# Fitting a nanobody to a Brenneria immunity protein

An isoleucine on a target helix sits at the heart of this site, ringed by the starting nanobody's aromatic side chains. The target is a contact-dependent growth inhibition system immunity protein from Brenneria.

Target sequence: MFSRLIPLWAKSNKQKYSSVKTLIGVFFGPDYDIFGQDINEIMINYTSTVNDASRAILRDQLNALLDIQDDAELDSIMSELAENQFRPEPWGETWRSYLSKIKNYLV

Starting nanobody: QVQLQESGGGLVQAGGSLRLSCAASGNTSDIFAMGWYRQAPGKEREFVAGIIIIRIRYADSVKGRFTISRDNAKNTVYLQMNSLKPEDTAVYYCAAPSFKDLPFYWGQGTQVTVSS

Predicted starting complex, target first:
């Protein structure tokens, strides 16, 4: 039997949340200023750059992260995804408030 | 892979002008934005100007003096720098973000020196 899919139980956090990882690494990385100076400007540019399917995938991944009730577990996952390139605190956010804010730009 | 090649740097007197070019080559279908950063000795790299699909952005320090433009057929961006000041002295880097695992492509840089 042929299988071309990695089962969900075998996926790493970077695979499960790949769209979130890309957003953080590209749009909120150390050179984010090309996209904007705050979360609002950056997210307006993100949403104008990607299609509806990509926005929906990102929204689903954000929902999955926000469903994690334990803030310490969420922080651990987000720290892994961010790879020391981004922290929400200098932006005036927590991981949970940052993810909630990002989600509001996705329909 | 994408390669970015800057040109047009040099020495100019304060009040003068330079035009920088950045040509992108390789698999450019992944490029959705292009722009310029600069780095003076002992300082962190800073944003100068960028084009993202339908939006142009400038750093506050260069607004009204610098103009970015793009020739989509040539995958080339230009930075027209007018009314140059000694504070504009830096290595100017072309940059292009990507949705692949590589967050940014960078050129090798071109030196701009503005003498007083």
């Amino acid at each position: 039997m042929f299988s071309r899919l990695i089962p969900l139980w075998a996926k790493s956090n970077k695979q499960k949340y790949s769209s979130v990882k890309t957003l953080i690494g590209v749009f909120f990385g150390p050179d984010y200023d090309i996209f904007g100076q705050d979360i609002n400007e950056i997210m307006i540019n993100y949403t104008s750059t990607v299609n509806d399917a990509s926005r929906a995938i990102l929204r689903d991944q954000l929902n999955a992260l926000l469903d994690i009730q334990d803030d310490a577990e969420l922080d651990s996952i987000m720290s892994e995804l961010a790879e020391n390139q981004f922290r929400p605190e200098p932006w005036g956010e927590t991981w949970r408030s940052y993810l909630s804010k990002i989600k509001n730009y996705l329909v | 892979q994408v390669q970015l090649q800057e040109s047009g740097g040099g020495l100019v007197q304060a009040g003068g002008s330079l035009r920088l070019s950045c040509a992108a080559s390789g698999n450019t279908s992944d490029i959705f934005a292009m722009g310029w950063y600069r780095q003076a000795p002992g300082k962190e790299r800073e944003f100068v100007a960028g084009i993202i699909i339908i939006r142009i952005r400038y750093a506050d320090s260069v607004k009204g003096r610098f103009t970015i433009s793009r020739d989509n057929a040539k995958n080339t961006v230009y930075l027209q720098m007018n009314s140059l000041k000694p504070e504009d002295t830096a290595v100017y880097y072309c940059a292009a973000p990507s949705f692949k695992d590589l967050p940014f492509y960078w050129g090798q840089g071109t030196q701009v020196t503005v003498s007083s």

All structures and binding changes here are computed predictions, not laboratory observations. Residues are numbered sequentially along each chain, without an antibody numbering scheme.

That isoleucine, target I34, meets binder Y37, F47, I52, P97 and F104. Nearby, target D31 forms a salt bridge with binder R45, while target F27, F35 and T49 lie against binder F32. Each step mutates the parent, meaning the best design so far, and is judged against it.

## CDR2 and CDR3 around target T49

Step 1. True or false: the I52V, F99R variant binds less tightly than the starting design.

Prediction: False; it is expected to bind more tightly, and becomes the parent. In CDR2, the smaller valine keeps isoleucine's contacts with target I34, F35 and N45. In CDR3, arginine trades phenylalanine's packing against target T22, F27, T49 and V50 for a hydrogen bond to the T49 backbone. Binder D101 gains a salt bridge to target K21, though it also nears the like-charged E83. The new polar contacts may outweigh the lost packing, but neither mutation is tested alone.

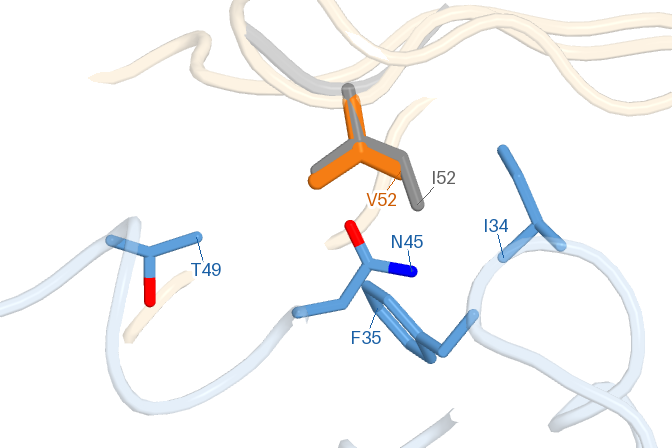
I52V is shown with the old side chain gray, the new one orange, and target I34, F35, N45 and T49 blue. Throughout, dashed lines are the polar contacts of just the one model drawn; the description keeps to bonds found in a majority of the models.

Step 2. Does I53H damage binding to the target?

Prediction: It does, severely, so the parent stays. In CDR2, I53 rests against target T49, whereas the histidine variant cannot be placed reliably. A polar ring may replace that nonpolar contact poorly in this parent, but no dependable structure shows why the loss is so large.

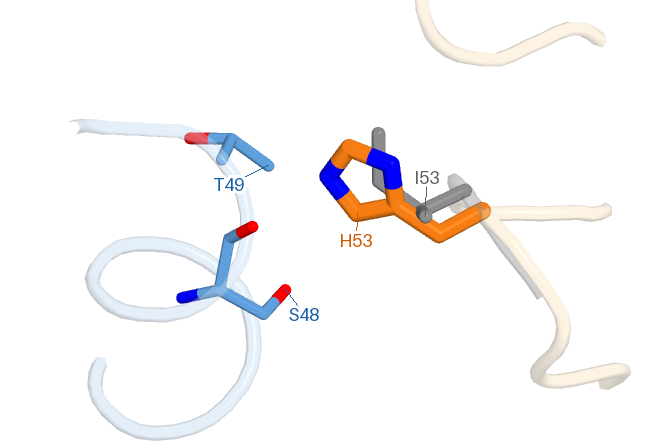
I53H is laid onto the parent's pose beside target S48 and T49.

## The loops facing target V26, I34 and F35

Step 3. A colleague thinks G35W, P97L, R99L and K100R together weaken binding. Do you agree?

Prediction: Yes, modelled binding is far weaker, and the set is dropped. In the parent, binder G35 grazes target I34, P97 leans on target F35, R99 bonds to the target T49 backbone, and K100 brushes target T22 and V26. The variant has no trustworthy pose. Tryptophan may be too bulky for the glycine's place, although any of these mutations could contribute.

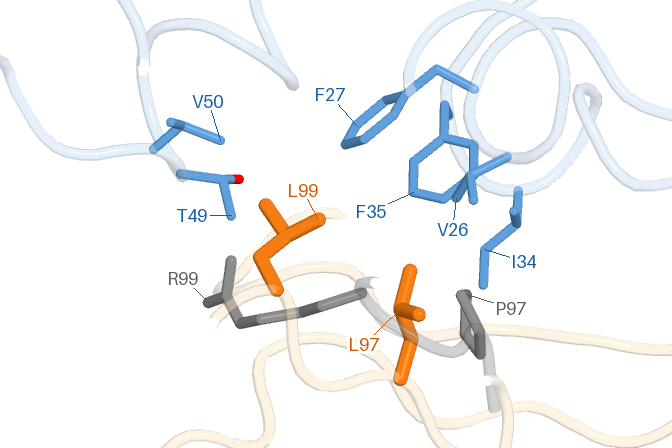
R99L and P97L appear with target V26, F27, I34, F35, T49 and V50.

Step 4. Which bin suits I53L, R57I, P97M and S98V together: stronger binder, weaker binder or no change?

Prediction: Weaker binder, by a wide margin; the parent stands. Binder R57 bonds to the target D33 backbone and pairs with target E41, and an isoleucine side chain can do neither. The other mutations alter residues facing target T49, F35 and V26. With the variant's placement uncertain, blaming the lost arginine is an inference.

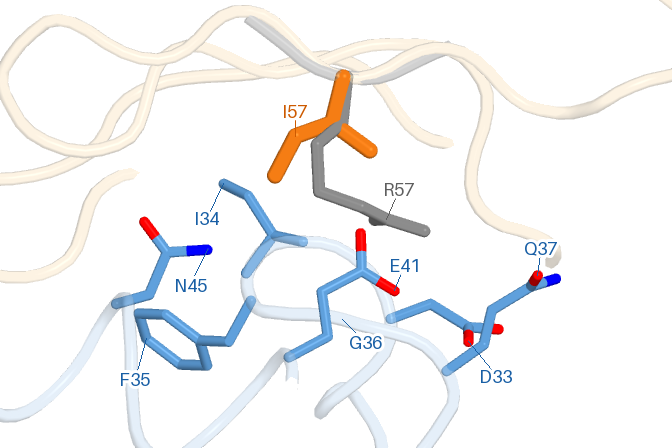
R57I is overlaid on the parent's pose near target D33, F35, G36 and E41.

Step 5. Would F32M with G50K hurt the binder's grip?

Prediction: Yes, the computed grip is much weaker, and neither is kept. The ring of F32, in CDR1, meets target F27, F35 and T49, while G50, in CDR2, just reaches target I34. No convincing complex emerges. Methionine may match the aromatic patch less well, and lysine may force bulk and charge against a nonpolar side chain.

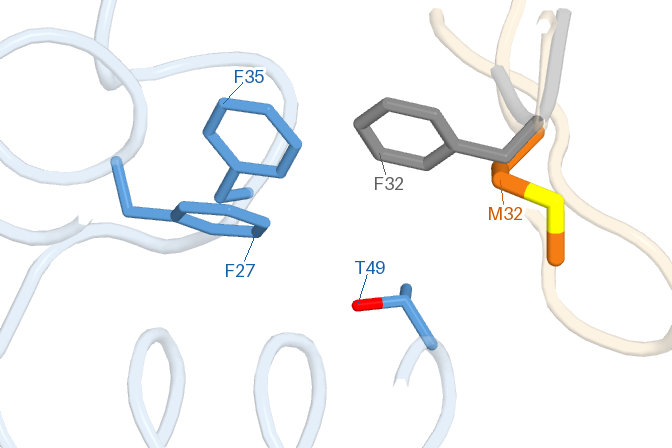
F32M is placed on the parent's pose among target F27, F35 and T49.

Step 6. True or false: combining I53F, R55Q, R57N and S98W loosens binding.

Prediction: True, and greatly, so the parent is retained. Binder I53 contacts target T49, R55 skims target I44 and N45, and S98 skims target V26. At binder position 57, short, neutral asparagine cannot keep the salt bridge to target E41. That loss or the added rings could be responsible, but the pose is too uncertain to say.

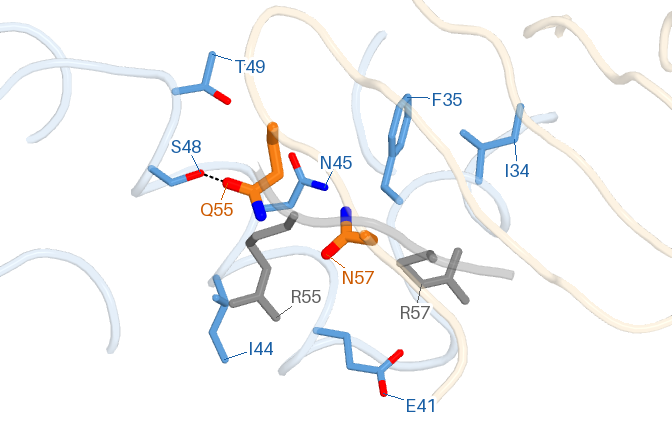
R57N and R55Q are drawn with target residues including F35, E41, I44 and N45.

## CDR3 along the rim near target T22 and V26

Step 7. How do you assess P103K: does it damage binding?

Prediction: It doesn't; modelled binding improves, and this variant becomes the parent. Proline has no steady target contact, and lysine only brushes target V26. Elsewhere, binder R99 gains packing against target T22 and F27 and a further hydrogen bond to T49, while binder R57 and D101 lose their salt bridges. The benefit may be indirect, with removal of proline's backbone constraint letting CDR3 settle differently.

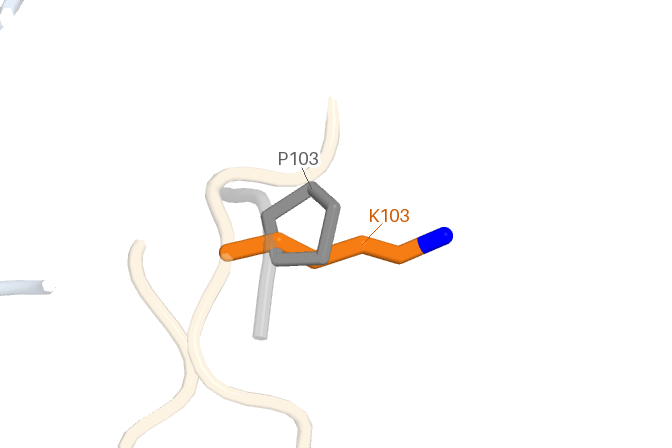
P103K is shown with no target residue close enough to draw.

Step 8. Is a colleague justified in expecting poorer binding from R55H, R57L, S98E and F104Y?

Prediction: Yes, far poorer, and the set is discarded. Binder R55 and S98 are peripheral, but R57 bonds to the target D33 backbone and F104 nestles against target D31, I34 and F35. Leucine's side chain cannot hydrogen-bond, and tyrosine adds a hydroxyl that needs accommodating. Both explanations are tentative, since the variant finds no reliable orientation.

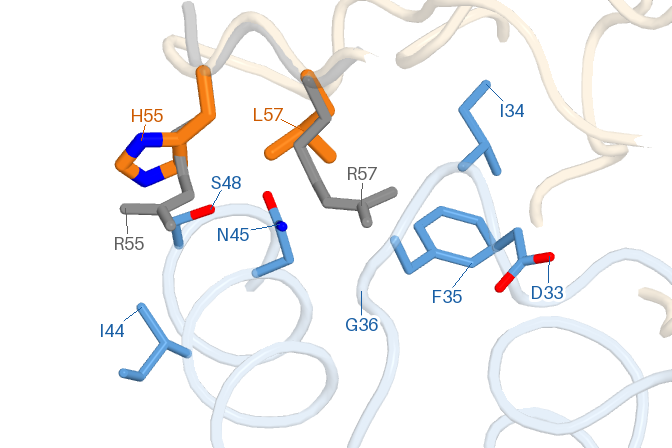
R57L and R55H are superimposed on the parent's pose near target D33, G36, I44 and N45.

## The span from target D33 to T49

Step 9. Where do G35L, V52L, R57K and R99L together belong: stronger, weaker or unchanged?

Prediction: Much weaker, so nothing carries forward. Binder G35 and V52 both border target I34, where larger side chains may crowd the fit. Leucine also lacks the polar group that R99 offers target T49, and lysine may not reproduce R57's bond to the target D33 backbone. No dependable model distinguishes these possibilities.

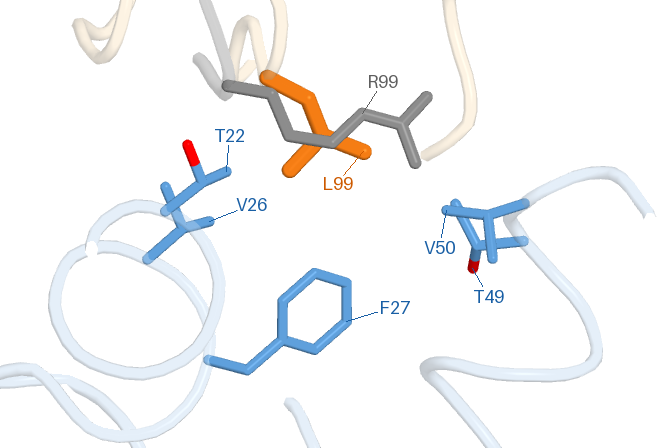
R99L is seen beside target T22, V26, F27, T49 and V50.

Step 10. Would I53H with P97V loosen the binder's hold?

Prediction: Yes, binding is expected to weaken, and the parent stays. Histidine now lies against target S48 and T49 and hydrogen-bonds to T49, while valine keeps proline's contact with target F35. Binder L102 gains target F27, but R57 loses target F35 and R99 loses target T22 and F27. The gains apparently fail to repay that lost packing.

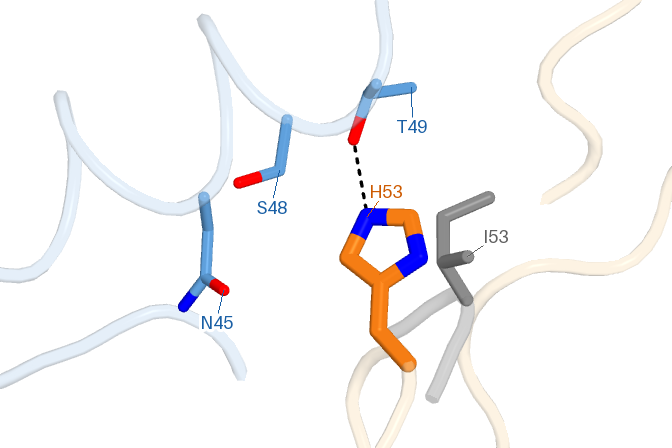
I53H is shown with target N45, S48 and T49.

Step 11. True or false: the G50S, I53T, R57D, R99K variant binds less tightly than the parent.

Prediction: True, far less tightly, and it is set aside. Serine adds a hydrogen bond to the target I34 backbone, threonine adds one to target S48, and lysine preserves R99's contacts. Aspartate, however, abandons R57's contacts with target D33, F35 and G36 and merely grazes N45. Binder Y37 and V52 also lose some packing. A short, negative side chain near an acidic stretch is a plausible culprit, and the new hydrogen bonds do not rescue the design.

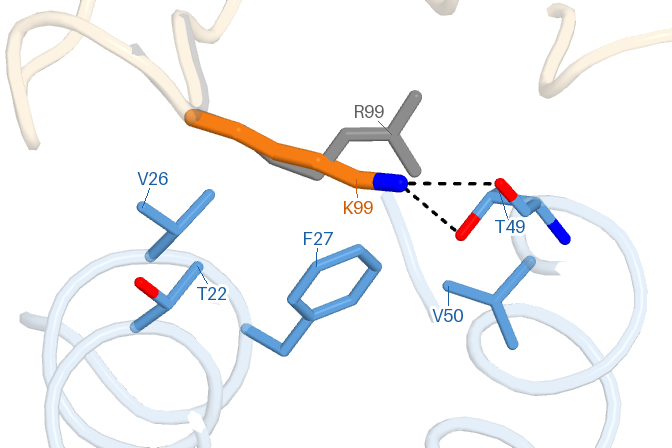
R99K appears alongside target T22, V26, F27, T49 and V50.

Step 12. Do I53H, P97V, L102M and F104W together impair binding?

Prediction: They don't; computed binding improves, and all four enter the parent. Tryptophan retains phenylalanine's contacts with target D31, I34 and F35, adds V26, and hydrogen-bonds to the V26 backbone, which phenylalanine's ring cannot do. Methionine meets target T22 and F27, where leucine meets K21 and T22. Binder H53 again bonds to target T49, V97 makes only light contact, and R57 gains a salt bridge to target D33.

I53H and P97V alone weaken predicted binding of the same parent in step 10, so the reversal belongs to L102M and F104W as a pair. The contacts suggest tryptophan contributes more, but it is not isolated.

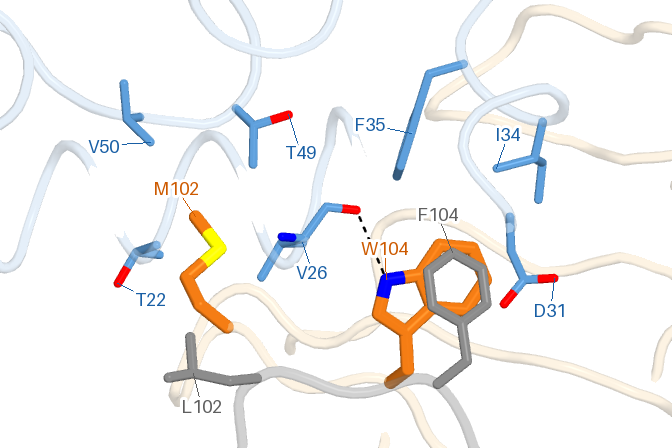
F104W and L102M are drawn with target residues including T22, V26, D31, I34 and F35.

## Around the target backbone at D33 and V26

Step 13. Your colleague suspects that R57A binds more poorly than the parent. What is your opinion?

Prediction: The suspicion holds; modelled binding drops sharply, so arginine stays. Alanine cannot supply the backbone hydrogen bond and salt bridge to target D33, and is probably too short to reach target G36. The variant has no credible pose. This lone mutation shows that R57 matters to the prediction, consistent with the earlier losses in sets that replace it.

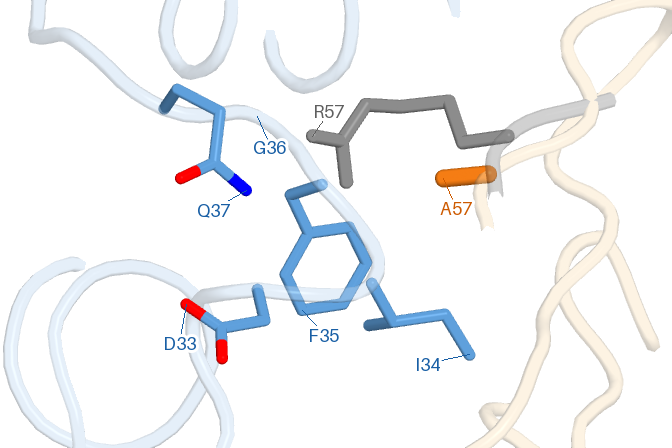
R57A is shown beside target D33, I34, F35, G36 and Q37.

Step 14. How would you sort the H53N, S98N, M102F, W104F variant: stronger, weaker or no change?

Prediction: Weaker, and the parent remains. Binder N53 hydrogen-bonds to target S48 and T49 but lacks histidine's packing. Binder F102 adds target V26, and position 98 still has no steady partner. Restoring F104 removes that position's packing and backbone bond with target V26, and binder R57 loses its salt bridge. These losses plausibly outweigh the additions.

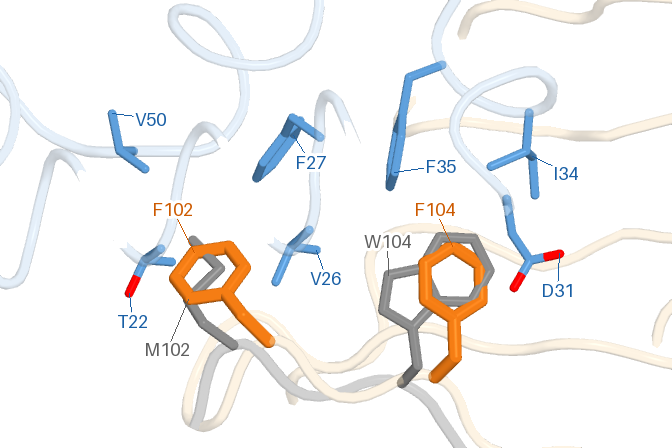
W104F and M102F appear with target T22, V26, F27, D31, I34, F35 and V50.

Step 15. Would R55W with R57H hurt the grip on the target?

Prediction: Yes, it should weaken, and the pair is dropped. Tryptophan settles against target N45 and S48, where R55 only skims target I44. Histidine gives up R57's bonds to target D33 for glancing contacts with I34, F35 and N45. Extra packing at the edge seems insufficient to replace that polar anchor.

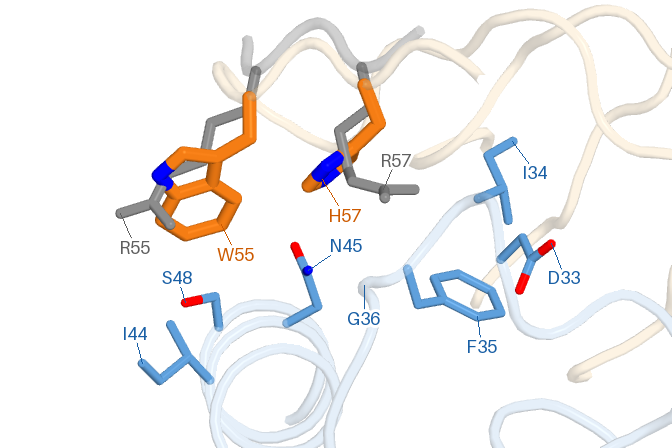
R57H and R55W are seen with target residues including D33, F35, N45 and S48.

## The side chains surrounding target F35 and T49

Step 16. True or false: H53F with W104F reduces affinity.

Prediction: True, expected affinity falls steeply, and neither is kept. Binder F53 holds none of histidine's contacts with target S48 and T49. Binder F104 touches the same residues as tryptophan but cannot bond to the target V26 backbone, and R57 again loses its salt bridge to target D33. Aromatic bulk alone appears insufficient, though each mutation's share is unknown.

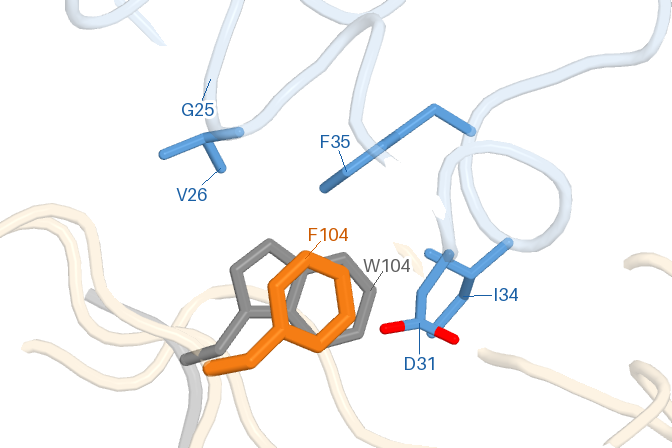
W104F is shown among target G25, V26, D31, I34 and F35.

Step 17. Does F32L with G50W damage binding?

Prediction: It does, badly, leaving the parent in place. Leucine removes the ring that meets target F27, F35 and T49, and tryptophan replaces a glycine already within reach of target I34. The complex cannot be modelled with confidence. As in step 5, lost aromatic packing and crowding are both plausible and cannot be separated.

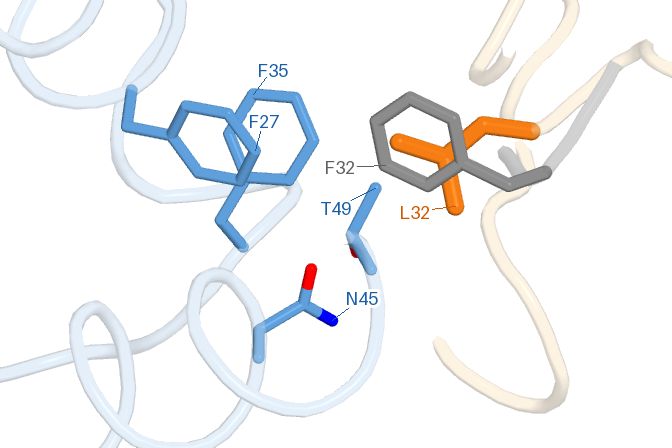
F32L is drawn beside target F27, F35, N45 and T49.

## The whole interface

The best design is the one from step 12, predicted to bind far better than the start and with a confidently modelled interface. It carries I52V, I53H, P97V, F99R, L102M, P103K and F104W.

Final nanobody: QVQLQESGGGLVQAGGSLRLSCAASGNTSDIFAMGWYRQAPGKEREFVAGIVHIRIRYADSVKGRFTISRDNAKNTVYLQMNSLKPEDTAVYYCAAVSRKDMKWYWGQGTQVTVSS

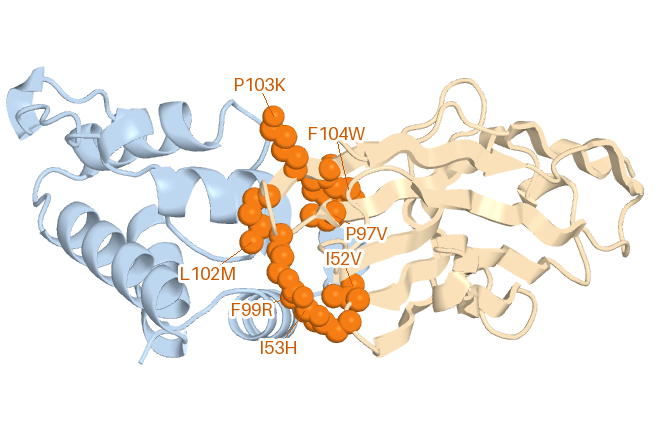
The final complex shows the target in pale blue, the binder in pale orange, and side chains that differ from the start as orange spheres.

The predictions favor a nonpolar, largely aromatic cradle for target I34 and F35, built from binder F32, F47, V52 and W104. Framework residues Y37, R45 and W106 engage target D31, although no step tests them.

Around this core, they favor side chains that combine packing with hydrogen bonding. The clearest case is arginine at binder position 57, reaching target D33. Tryptophan at 104 reaches the target V26 backbone and is favored together with methionine at 102, which covers target T22 and F27. Histidine at 53 suits target S48 and T49 in the final setting, yet is strongly disfavored when introduced alone. At binder position 103, lysine is preferred to proline despite little direct contact.

The predictions argue against replacing binder R57 and, less certainly because the mutations come in groups, against returning W104 to phenylalanine, removing the F32 ring, or enlarging G35 and G50 beside target I34. Overall, they favor adding contacts while keeping the central cradle and its arginine anchor intact.